# Mutational analysis of a nanobody against an HPt domain protein

The starting design is a 113-residue nanobody (VHH) that sits against a helical surface of an HPt domain-containing protein from Alphaproteobacteria.

Target sequence: MISWRCREDSMMLELQDLVQRLEATGRQILETPTQLDLHRDLLQLIHQISVLARAPDLPLFLRSGAKDIETSAVRVARTLEAPASPDLAEIVREMQASLEALRSAIERGRA

Starting design: DVQLVESGGGLVQPGGSLRLSCAASESILGRYYTAWYRQGPGEQRELVAVIWPAGSIDYADSVKGRFTISRDNAKNMVYLLMSNLRPEDTAVYYCNREGEAPWGQGTQVTVSS

In silico complex, binder last:
């Protein structure tokens, strides 16, 4: 039987899933930046990561990593609102750096 | 592989200030989180401050409001400005990328009258 303490494990799994989905969304933006659903999908992921960035049950270190992802993802979303931005690829790569840093921290057990 | 070298430690009186420096051997600061850790005598190494690739910062509760982490990506430098130092801040301070071995030699900070 799943116990109430599985909520912290559930939050960790949710964080890992969000990181994975944001990584995939970033690649899709680089390939097809005009695809209509990408902006909306990104905004939904930003909302979900912003909740985890403020979750008191998530260790402080992981919350700060999630906040870094939120910051860089918001920049991507704003860039997608502007027509033909020349900086889009660079801004997406900055989000990818935030994502990779947190994923690496989780894998190395430094949470 | 990347090397991170700490400097700037020393002996300081309580209430004093000290600025630690961390020099990275190559351009890594926008790709990885970098953090300051400290280890007092007989203690486990503890996280003091962290800076993430997009610039998000956090601190251990024991140092909030007294320590400031910053970085200069063009110079491959990370800094820790330590203010209002207390005897309990006495430790070897390490700068490290993502908690990965090998760790540097660290820099000793001693706060004593």
């Amino acid at each position: 039987m799943i116990s109430w303490r599985c909520r912290e494990d559930s939050m960790m799994l949710e964080l890992q899933d969000l990181v994975q989905r944001l990584e995939a969304t970033g690649r899709q933006i680089l390939e097809t930046p005009t695809q209509l659903d990408l902006h909306r999908d990104l905004l939904q992921l930003i909302h979900q990561i912003s909740v985890l960035a403020r979750a008191p049950d998530l260790p402080l270190f992981l919350r700060s990593g999630a906040k870094d992802i939120e910051t860089s993802a918001v920049r991507v979303a704003r860039t997608l609102e502007a027509p033909a931005s020349p900086d889009l690829a660079e801004i997406v790569r900055e989000m990818q750096a935030s994502l990779e840093a947190l994923r690496s921290a989780i894998e190395r057990g430094r949470a | 592989d990347v090397q991170l070298v700490e400097s700037g430690g020393g002996l300081v009186q309580p209430g004093g200030s000290l600025r630690l420096s961390c020099a990275a051997s190559e351009s890594i600061l926008g790709r990885y989180y970098t953090a300051w850790y400290r280890q007092g005598p007989g203690e486990q190494r503890e996280l003091v401050a962290v800076i993430w690739p997009a610039g998000s910062i956090d601190y251990a509760d024991s140092v909030k409001g007294r320590f400031t982490i910053s970085r200069d990506n063009a110079k491959n430098m990370v800094y820790l400005l330590m203010s209002n130092l207390r005897p309990e801040d006495t430790a070897v301070y390490y700068c490290n990328r993502e908690g990965e071995a090998p760790w540097g030699q660290g820099t000793q900070v001693t706060v004593s009258s």

Residues are numbered sequentially along each chain, not by an antibody scheme. All structures are models, and every binding outcome is a prediction computed from them, not a measurement.

CDR2 supplies most of the interface. Binder W52 lies across target F61, S64, G65, D68, A101 and L102, while the binder's A54, G55 and S56 hydrogen-bond to target D68. Binder Y33, L47 and V50 gather around target F61. In CDR3, binder E98 hydrogen-bonds to target S104, and binder E100 forms a salt bridge with target R108.

Each design mutates the current lead, the best binder so far, and is compared with it.

## 1. Positions 52 and 56

This design changes W to R at position 52 and S to H at position 56, both in CDR2. W52 spans the target surface from F61 to L102 and hydrogen-bonds to S64; binder S56 hydrogen-bonds to target D68.

With these mutations in place, predicted binding falls sharply, and the starting design remains the lead. The model finds no reliable binding pose. Losing both a broad aromatic surface and a small hydroxyl probably removes too much of the fit.

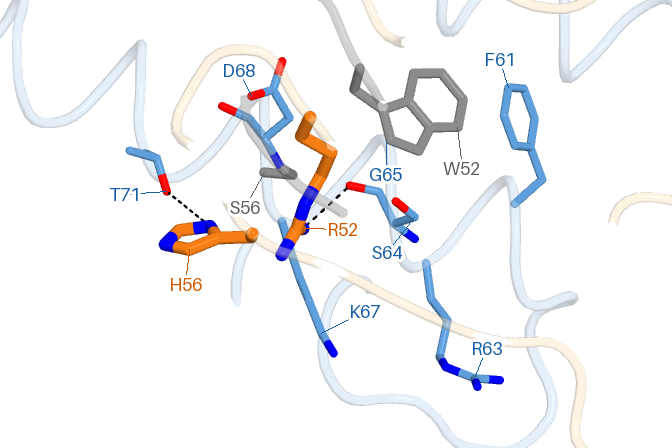
W to R at 52 and S to H at 56 near target F61, S64 and D68, with old side chains gray, new ones orange and target residues blue. Each close-up shows one of several predicted models, with close polar atoms joined by dashes; the text counts only contacts that most of the models share.

## 2. Positions 59 and 101

The mutations are Y to I at position 59 in CDR2 and A to D at position 101 in CDR3. Neither original residue touches the target consistently.

The pair improves predicted binding, and this design becomes the current lead. Binder I59 and D101 also lack steady contacts, so the interface does not explain the gain.

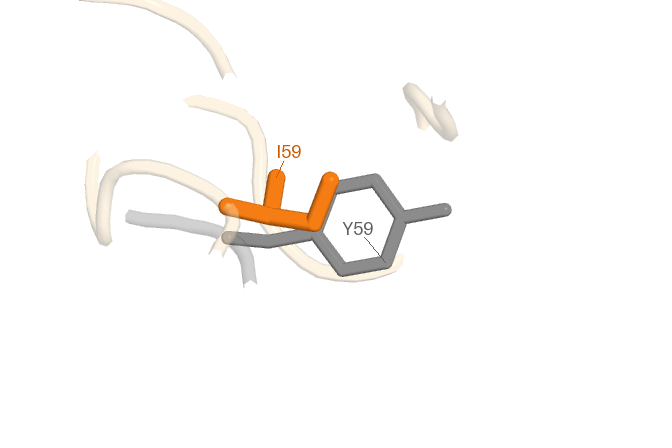
Y to I at 59, with no target residue near enough to draw.

## 3. Positions 56 and 58

Within CDR2, this design changes S to D at position 56 and D to K at position 58. S56 bonds to target D68, and binder D58 rests against target L60.

The predicted change in binding is a large decrease, and design 2 stays ahead. No dependable pose emerges. An aspartate at 56 would bring negative charge beside target D68, a plausible source of repulsion, although the lysine may also contribute.

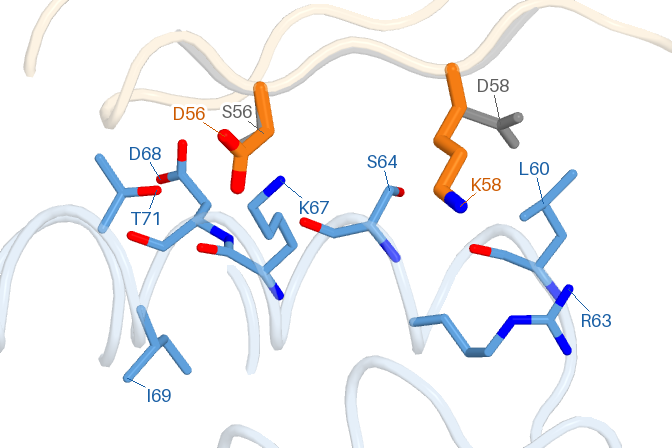
S to D at 56 and D to K at 58, overlaid on the lead's pose near target L60, K67 and D68.

## 4. Positions 50 and 55

Here the CDR2 mutations are V to I at position 50 and G to Y at position 55. V50 touches target F61, and the G55 backbone bonds to target D68.

With both in place, modelled binding drops steeply, so neither is kept. The new residues preserve those interactions, but binder L47 loses contact with target F61. Extra bulk may disturb the packing there, or the loop may need glycine's backbone freedom at 55.

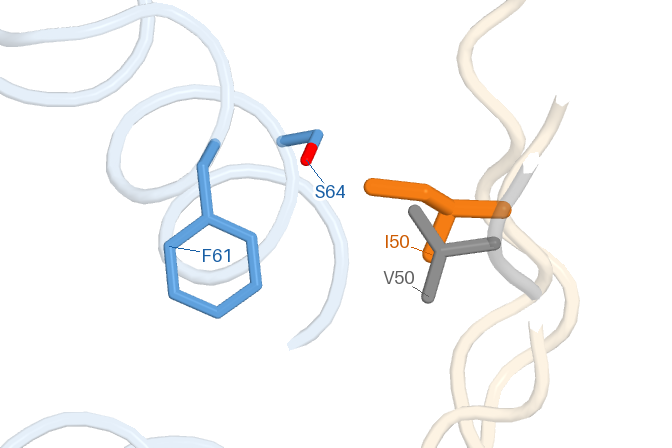
V to I at 50 beside target F61 and S64.

## 5. Positions 53 and 57

This design changes P to Y at position 53 and I to Y at position 57, again in CDR2. P53 sits against target A97, S98 and A101, while binder I57 only grazes target S64.

The mutations greatly weaken predicted binding and are discarded. Y53 reaches target E94 but leaves target A101, and Y57 remains marginal. Binder V50 shifts from target F61 to L60, and binder L47 and S56 pick up target L60 and K67, respectively. This suggests a displaced binder, perhaps because tyrosine fits poorly where compact proline meets small target residues.

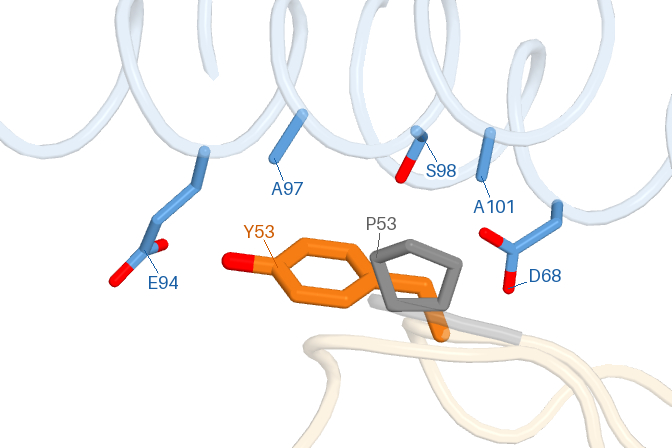
P to Y at 53 near target E94, A97, S98 and A101.

## 6. Positions 52 and 57

The CDR2 changes are W to Y at position 52 and I to T at position 57. W52 covers the center of the site, whereas I57 brushes target S64.

The computed result is a large decrease in binding, leaving the lead unchanged. Y52 retains most of tryptophan's contacts, but loses target A105 and trades the hydrogen bond to target S64 for one to the F61 backbone. T57 hardly engages the target. Binder L47 moves from target F61 to L60, and binder D58 gains a salt bridge with target R63. The smaller ring probably fills the site less well despite these new interactions.

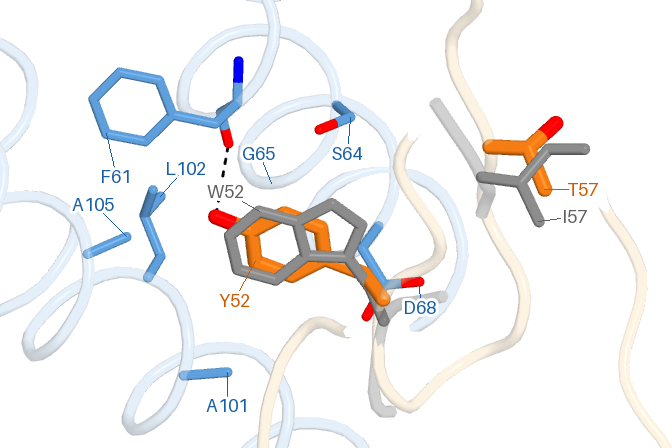
W to Y at 52 and I to T at 57, with target F61, S64, D68 and A105.

## 7. Positions 33 and 53

This design combines Y to V at position 33 in CDR1 with P to M at position 53 in CDR2. Y33 contacts target F61 and A105; P53 contacts target A97, S98 and A101.

With this pair in place, predicted binding falls, and design 2 remains the lead. V33 keeps only target F61, and M53 only target S98. Reduced packing against the target's alanines is a likely cause, apparently not offset by new contacts with target L60, R63 and K67.

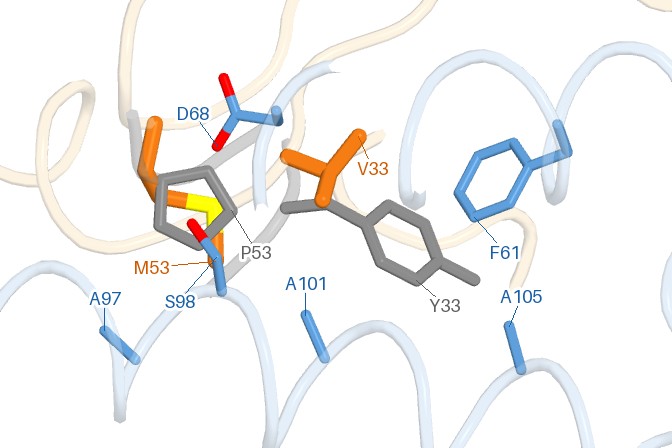
P to M at 53 and Y to V at 33, with target F61, A97, S98, A101 and A105.

## 8. Positions 31 and 55

The mutations are R to F at position 31 in CDR1 and G to N at position 55 in CDR2. R31 makes slight contact with target A97, and G55 bonds to target D68 through its backbone.

Together they weaken modelled binding substantially and are not retained. F31 merely skims target A97 and A101, and N55 keeps the backbone bond. These contacts do not account for the loss, though design 4 also replaces G55, hinting at a conformational role for glycine.

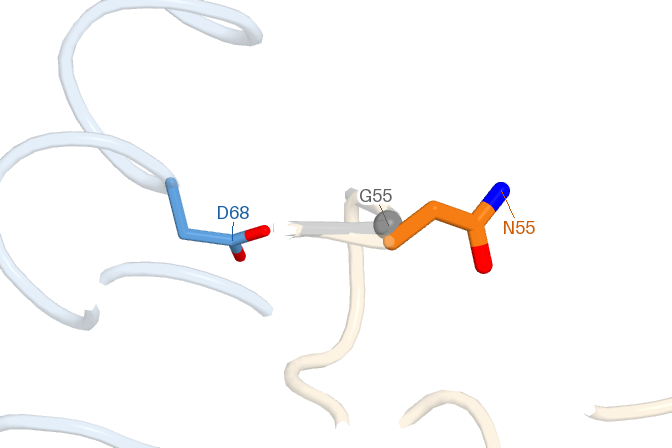
G to N at 55 next to target D68.

## 9. Positions 52 and 56

This design changes W to N at position 52 and S to H at position 56. The tryptophan covers target F61 and its neighbors, and the serine bonds to target D68.

The predicted effect on binding is a large decrease, with no trustworthy pose, and the lead stands. Asparagine is probably too small and polar to replace the indole ring. Because H56 also appears in design 1, its share of either loss is unresolved.

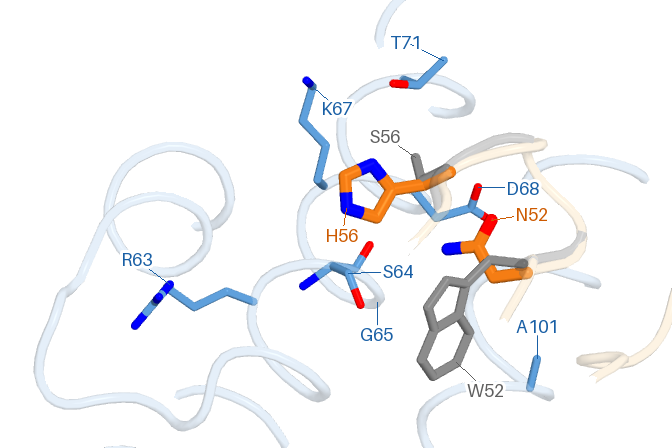
W to N at 52 and S to H at 56, overlaid on the lead's pose near target S64, G65 and D68.

## 10. Positions 98 and 100

In CDR3, this design changes E to Q at position 98 and E to R at position 100. In the current lead both glutamates form salt bridges with target R108, and E98 also hydrogen-bonds to target S104.

With the new residues in place, predicted binding rises, making this the current lead. Q98 keeps the bond to target S104, contacts target A101 and hydrogen-bonds through its backbone to target R108. Binder R100 only grazes that arginine. The salt bridges thus appear dispensable, perhaps because exposed charge pairs contribute little in water, while neutral glutamine can sit closer to the helix.

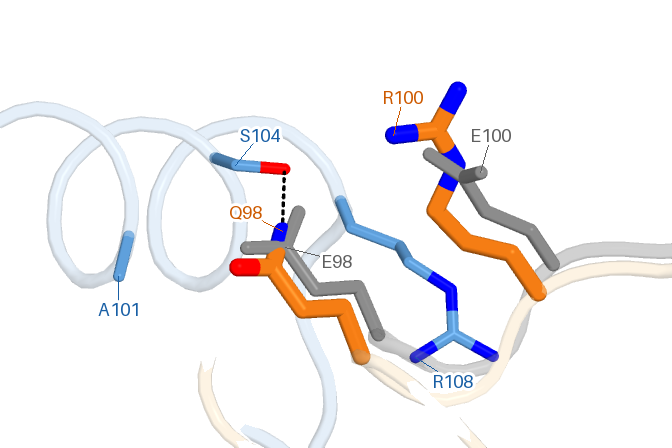
E to Q at 98 and E to R at 100 near target A101, S104 and R108.

## 11. Positions 30 and 56

The mutations are G to D at position 30 in CDR1 and S to D at position 56 in CDR2. G30 lightly touches target A97, and S56 bonds to target D68.

They severely weaken predicted binding, so design 10 stays the lead. As in design 3, a variant carrying D56 has no reliable pose. Repulsion from target D68 fits both results, although neither tests D56 alone.

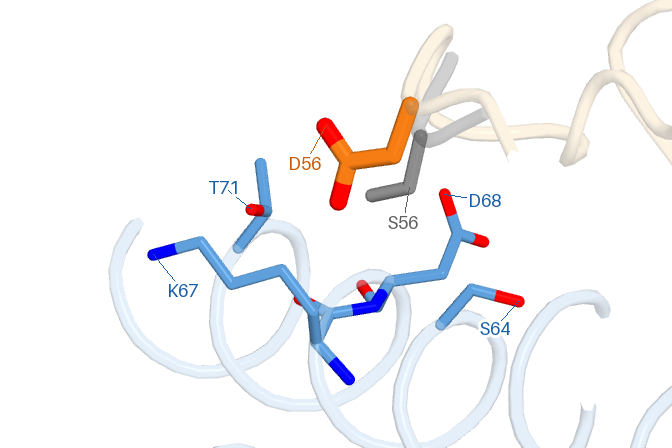
S to D at 56, overlaid on the lead's pose near target K67, D68 and T71.

## 12. Positions 54 and 99

This design changes A to Y at position 54 in CDR2 and G to E at position 99 in CDR3. The A54 backbone bonds to target D68, while G99 has only glancing contact with target R108.

The computed change in binding is a large decrease, and the design is set aside. Y54 keeps the backbone bond, reaches target T71, S72 and E94, and hydrogen-bonds to target R75. E99 makes a backbone bond to target R108. The added contacts do not explain the decline; strain in either loop is possible.

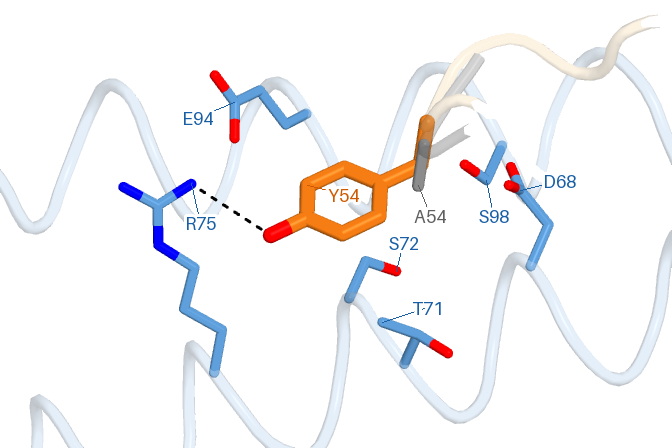
A to Y at 54 among target D68, T71, S72, R75 and E94.

## 13. Positions 54 and 55

The adjacent CDR2 mutations are A to P at position 54 and G to N at position 55. Both original residues bond to target D68 through their backbones.

With these in place, predicted binding falls steeply, no pose is well supported, and the lead is unchanged. Proline lacks a backbone NH to donate to a carboxylate, and replacing glycine may further restrict the loop.

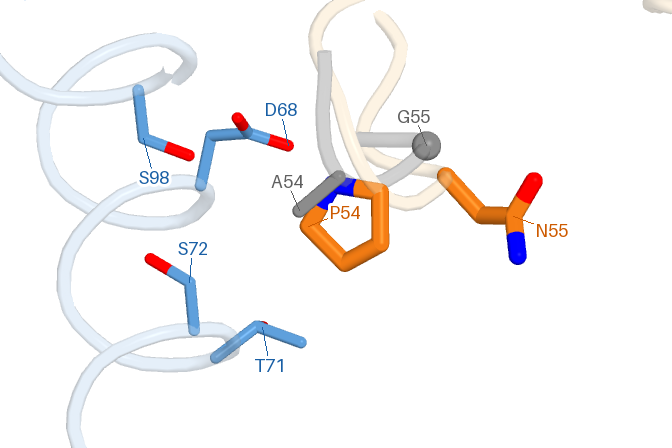
A to P at 54 and G to N at 55, overlaid on the lead's pose near target D68, T71 and S72.

## 14. Positions 52 and 57

This design changes W to K at position 52 and I to L at position 57. W52 packs between target F61 and D68, while I57 sits at the fringe near target S64.

The pair strongly weakens modelled binding and is dropped. The binder adopts no dependable pose. The leucine is a conservative change, so the likelier cause is a flexible, charged lysine replacing a flat ring on a partly nonpolar surface.

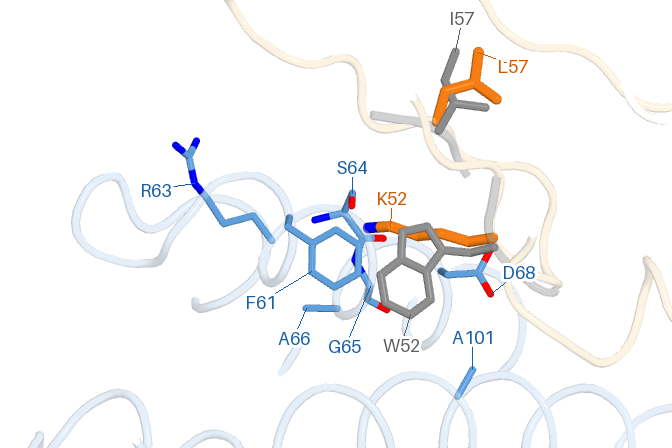
W to K at 52 and I to L at 57, overlaid on the lead's pose near target F61, S64 and D68.

## 15. Positions 34 and 57

The mutations are T to I at position 34 in CDR1 and I to T at position 57 in CDR2. T34 has no consistent target contact, and I57 just brushes target S64.

The predicted change in binding is an increase, and this design becomes the current lead. I34 stays off the interface, and T57 remains marginal. Binder L47 gains contact with target A111, while Q98 loses its backbone bond to target R108. The benefit may be indirect and cannot be assigned to either mutation. Since T57 is tolerated here, Y52 is the more probable liability in design 6.

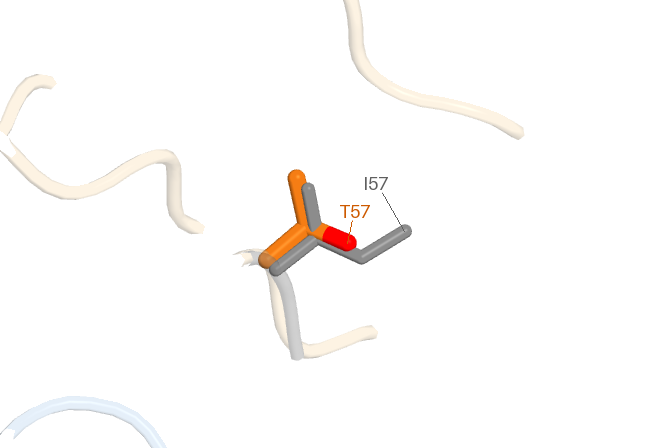
I to T at 57, with no target residue within drawing range.

## 16. Positions 31 and 50

This design changes R to I at position 31 in CDR1 and V to Y at position 50 in CDR2. R31 skims target A97, and V50 lies against target F61.

With both in place, expected binding drops sharply, and design 15 remains ahead. The model yields no reliable pose. Tyrosine may crowd target F61, consistent with the larger residue at 50 in design 4, but a role for position 31 cannot be excluded.

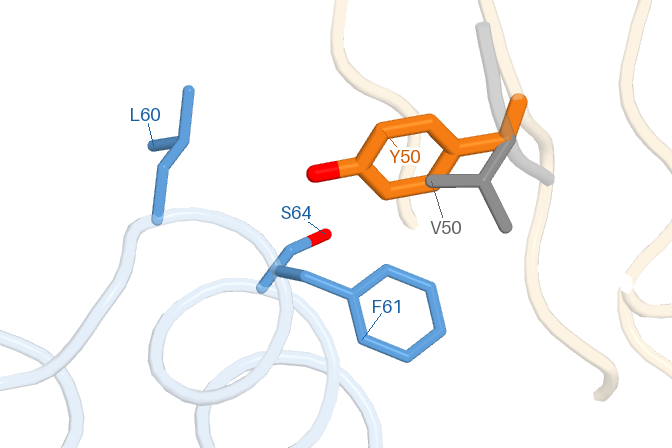
V to Y at 50 beside target L60, F61 and S64.

## 17. Positions 52 and 99

The mutations are W to L at position 52 in CDR2 and G to E at position 99 in CDR3. W52 packs broadly and hydrogen-bonds to target S64; the G99 backbone now bonds to target R108.

They greatly weaken predicted binding, leaving no credible pose, and are not kept. Leucine is hydrophobic but lacks tryptophan's area and hydrogen-bond donor, which probably matters here. E99, shared with design 12, may add to the loss.

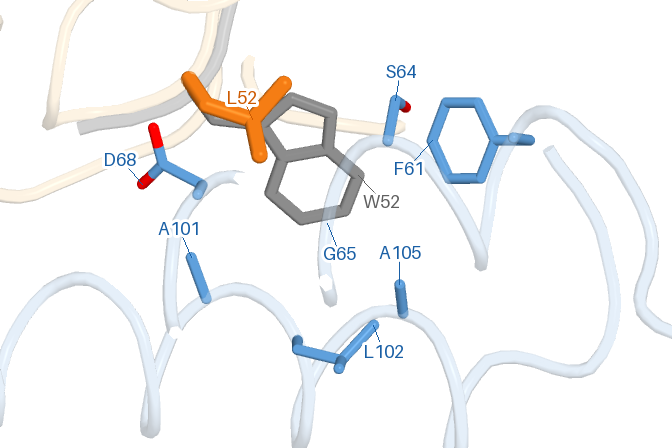
W to L at 52, overlaid on the lead's pose near target F61, S64, A101 and L102.

## Final design and target preferences

Design 15 is the best overall, with a confidently modelled interface and far better predicted binding than the start. It carries I34, T57, I59, Q98, R100 and D101.

Final design: DVQLVESGGGLVQPGGSLRLSCAASESILGRYYIAWYRQGPGEQRELVAVIWPAGSTDIADSVKGRFTISRDNAKNMVYLLMSNLRPEDTAVYYCNRQGRDPWGQGTQVTVSS

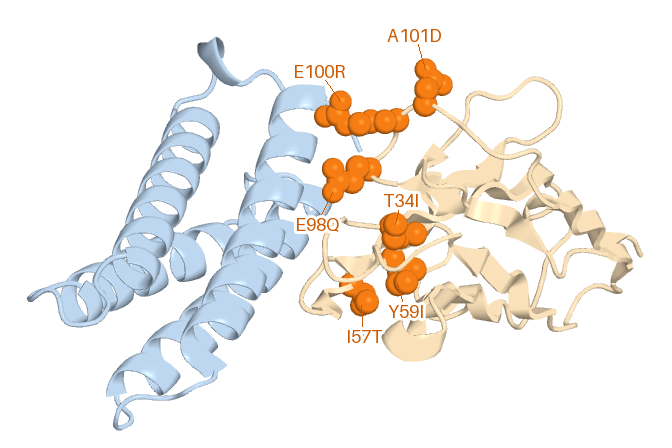
The whole final complex, with the target pale blue, the binder pale orange and side chains that differ from the start as orange spheres.

Because all mutations come in pairs, preferences at single positions are inferences. The predictions favor preserving the CDR2 core. Binder position 52 suits tryptophan, which offers a broad ring and a hydrogen bond to target S64; every design with R, Y, N, K or L there fares much worse. Compact P53 fits against target A97, S98 and A101. Binder A54, G55 and S56 supply backbone donors and a small hydroxyl for target D68, while binder Y33, L47 and a modestly sized V50 provide nonpolar packing around target F61.

The periphery allows more change. In the final model, binder Q98 and R100 hydrogen-bond to target S104, and the G99 backbone to target R108, so polar contacts appear sufficient without salt bridges. The other retained mutations make little or no target contact.

The predictions argue against added bulk at binder positions 50 and 53 through 56, proline at 54, aspartate facing target D68, and replacing G55 or G99. They favor keeping the central fit intact over adding contacts around it.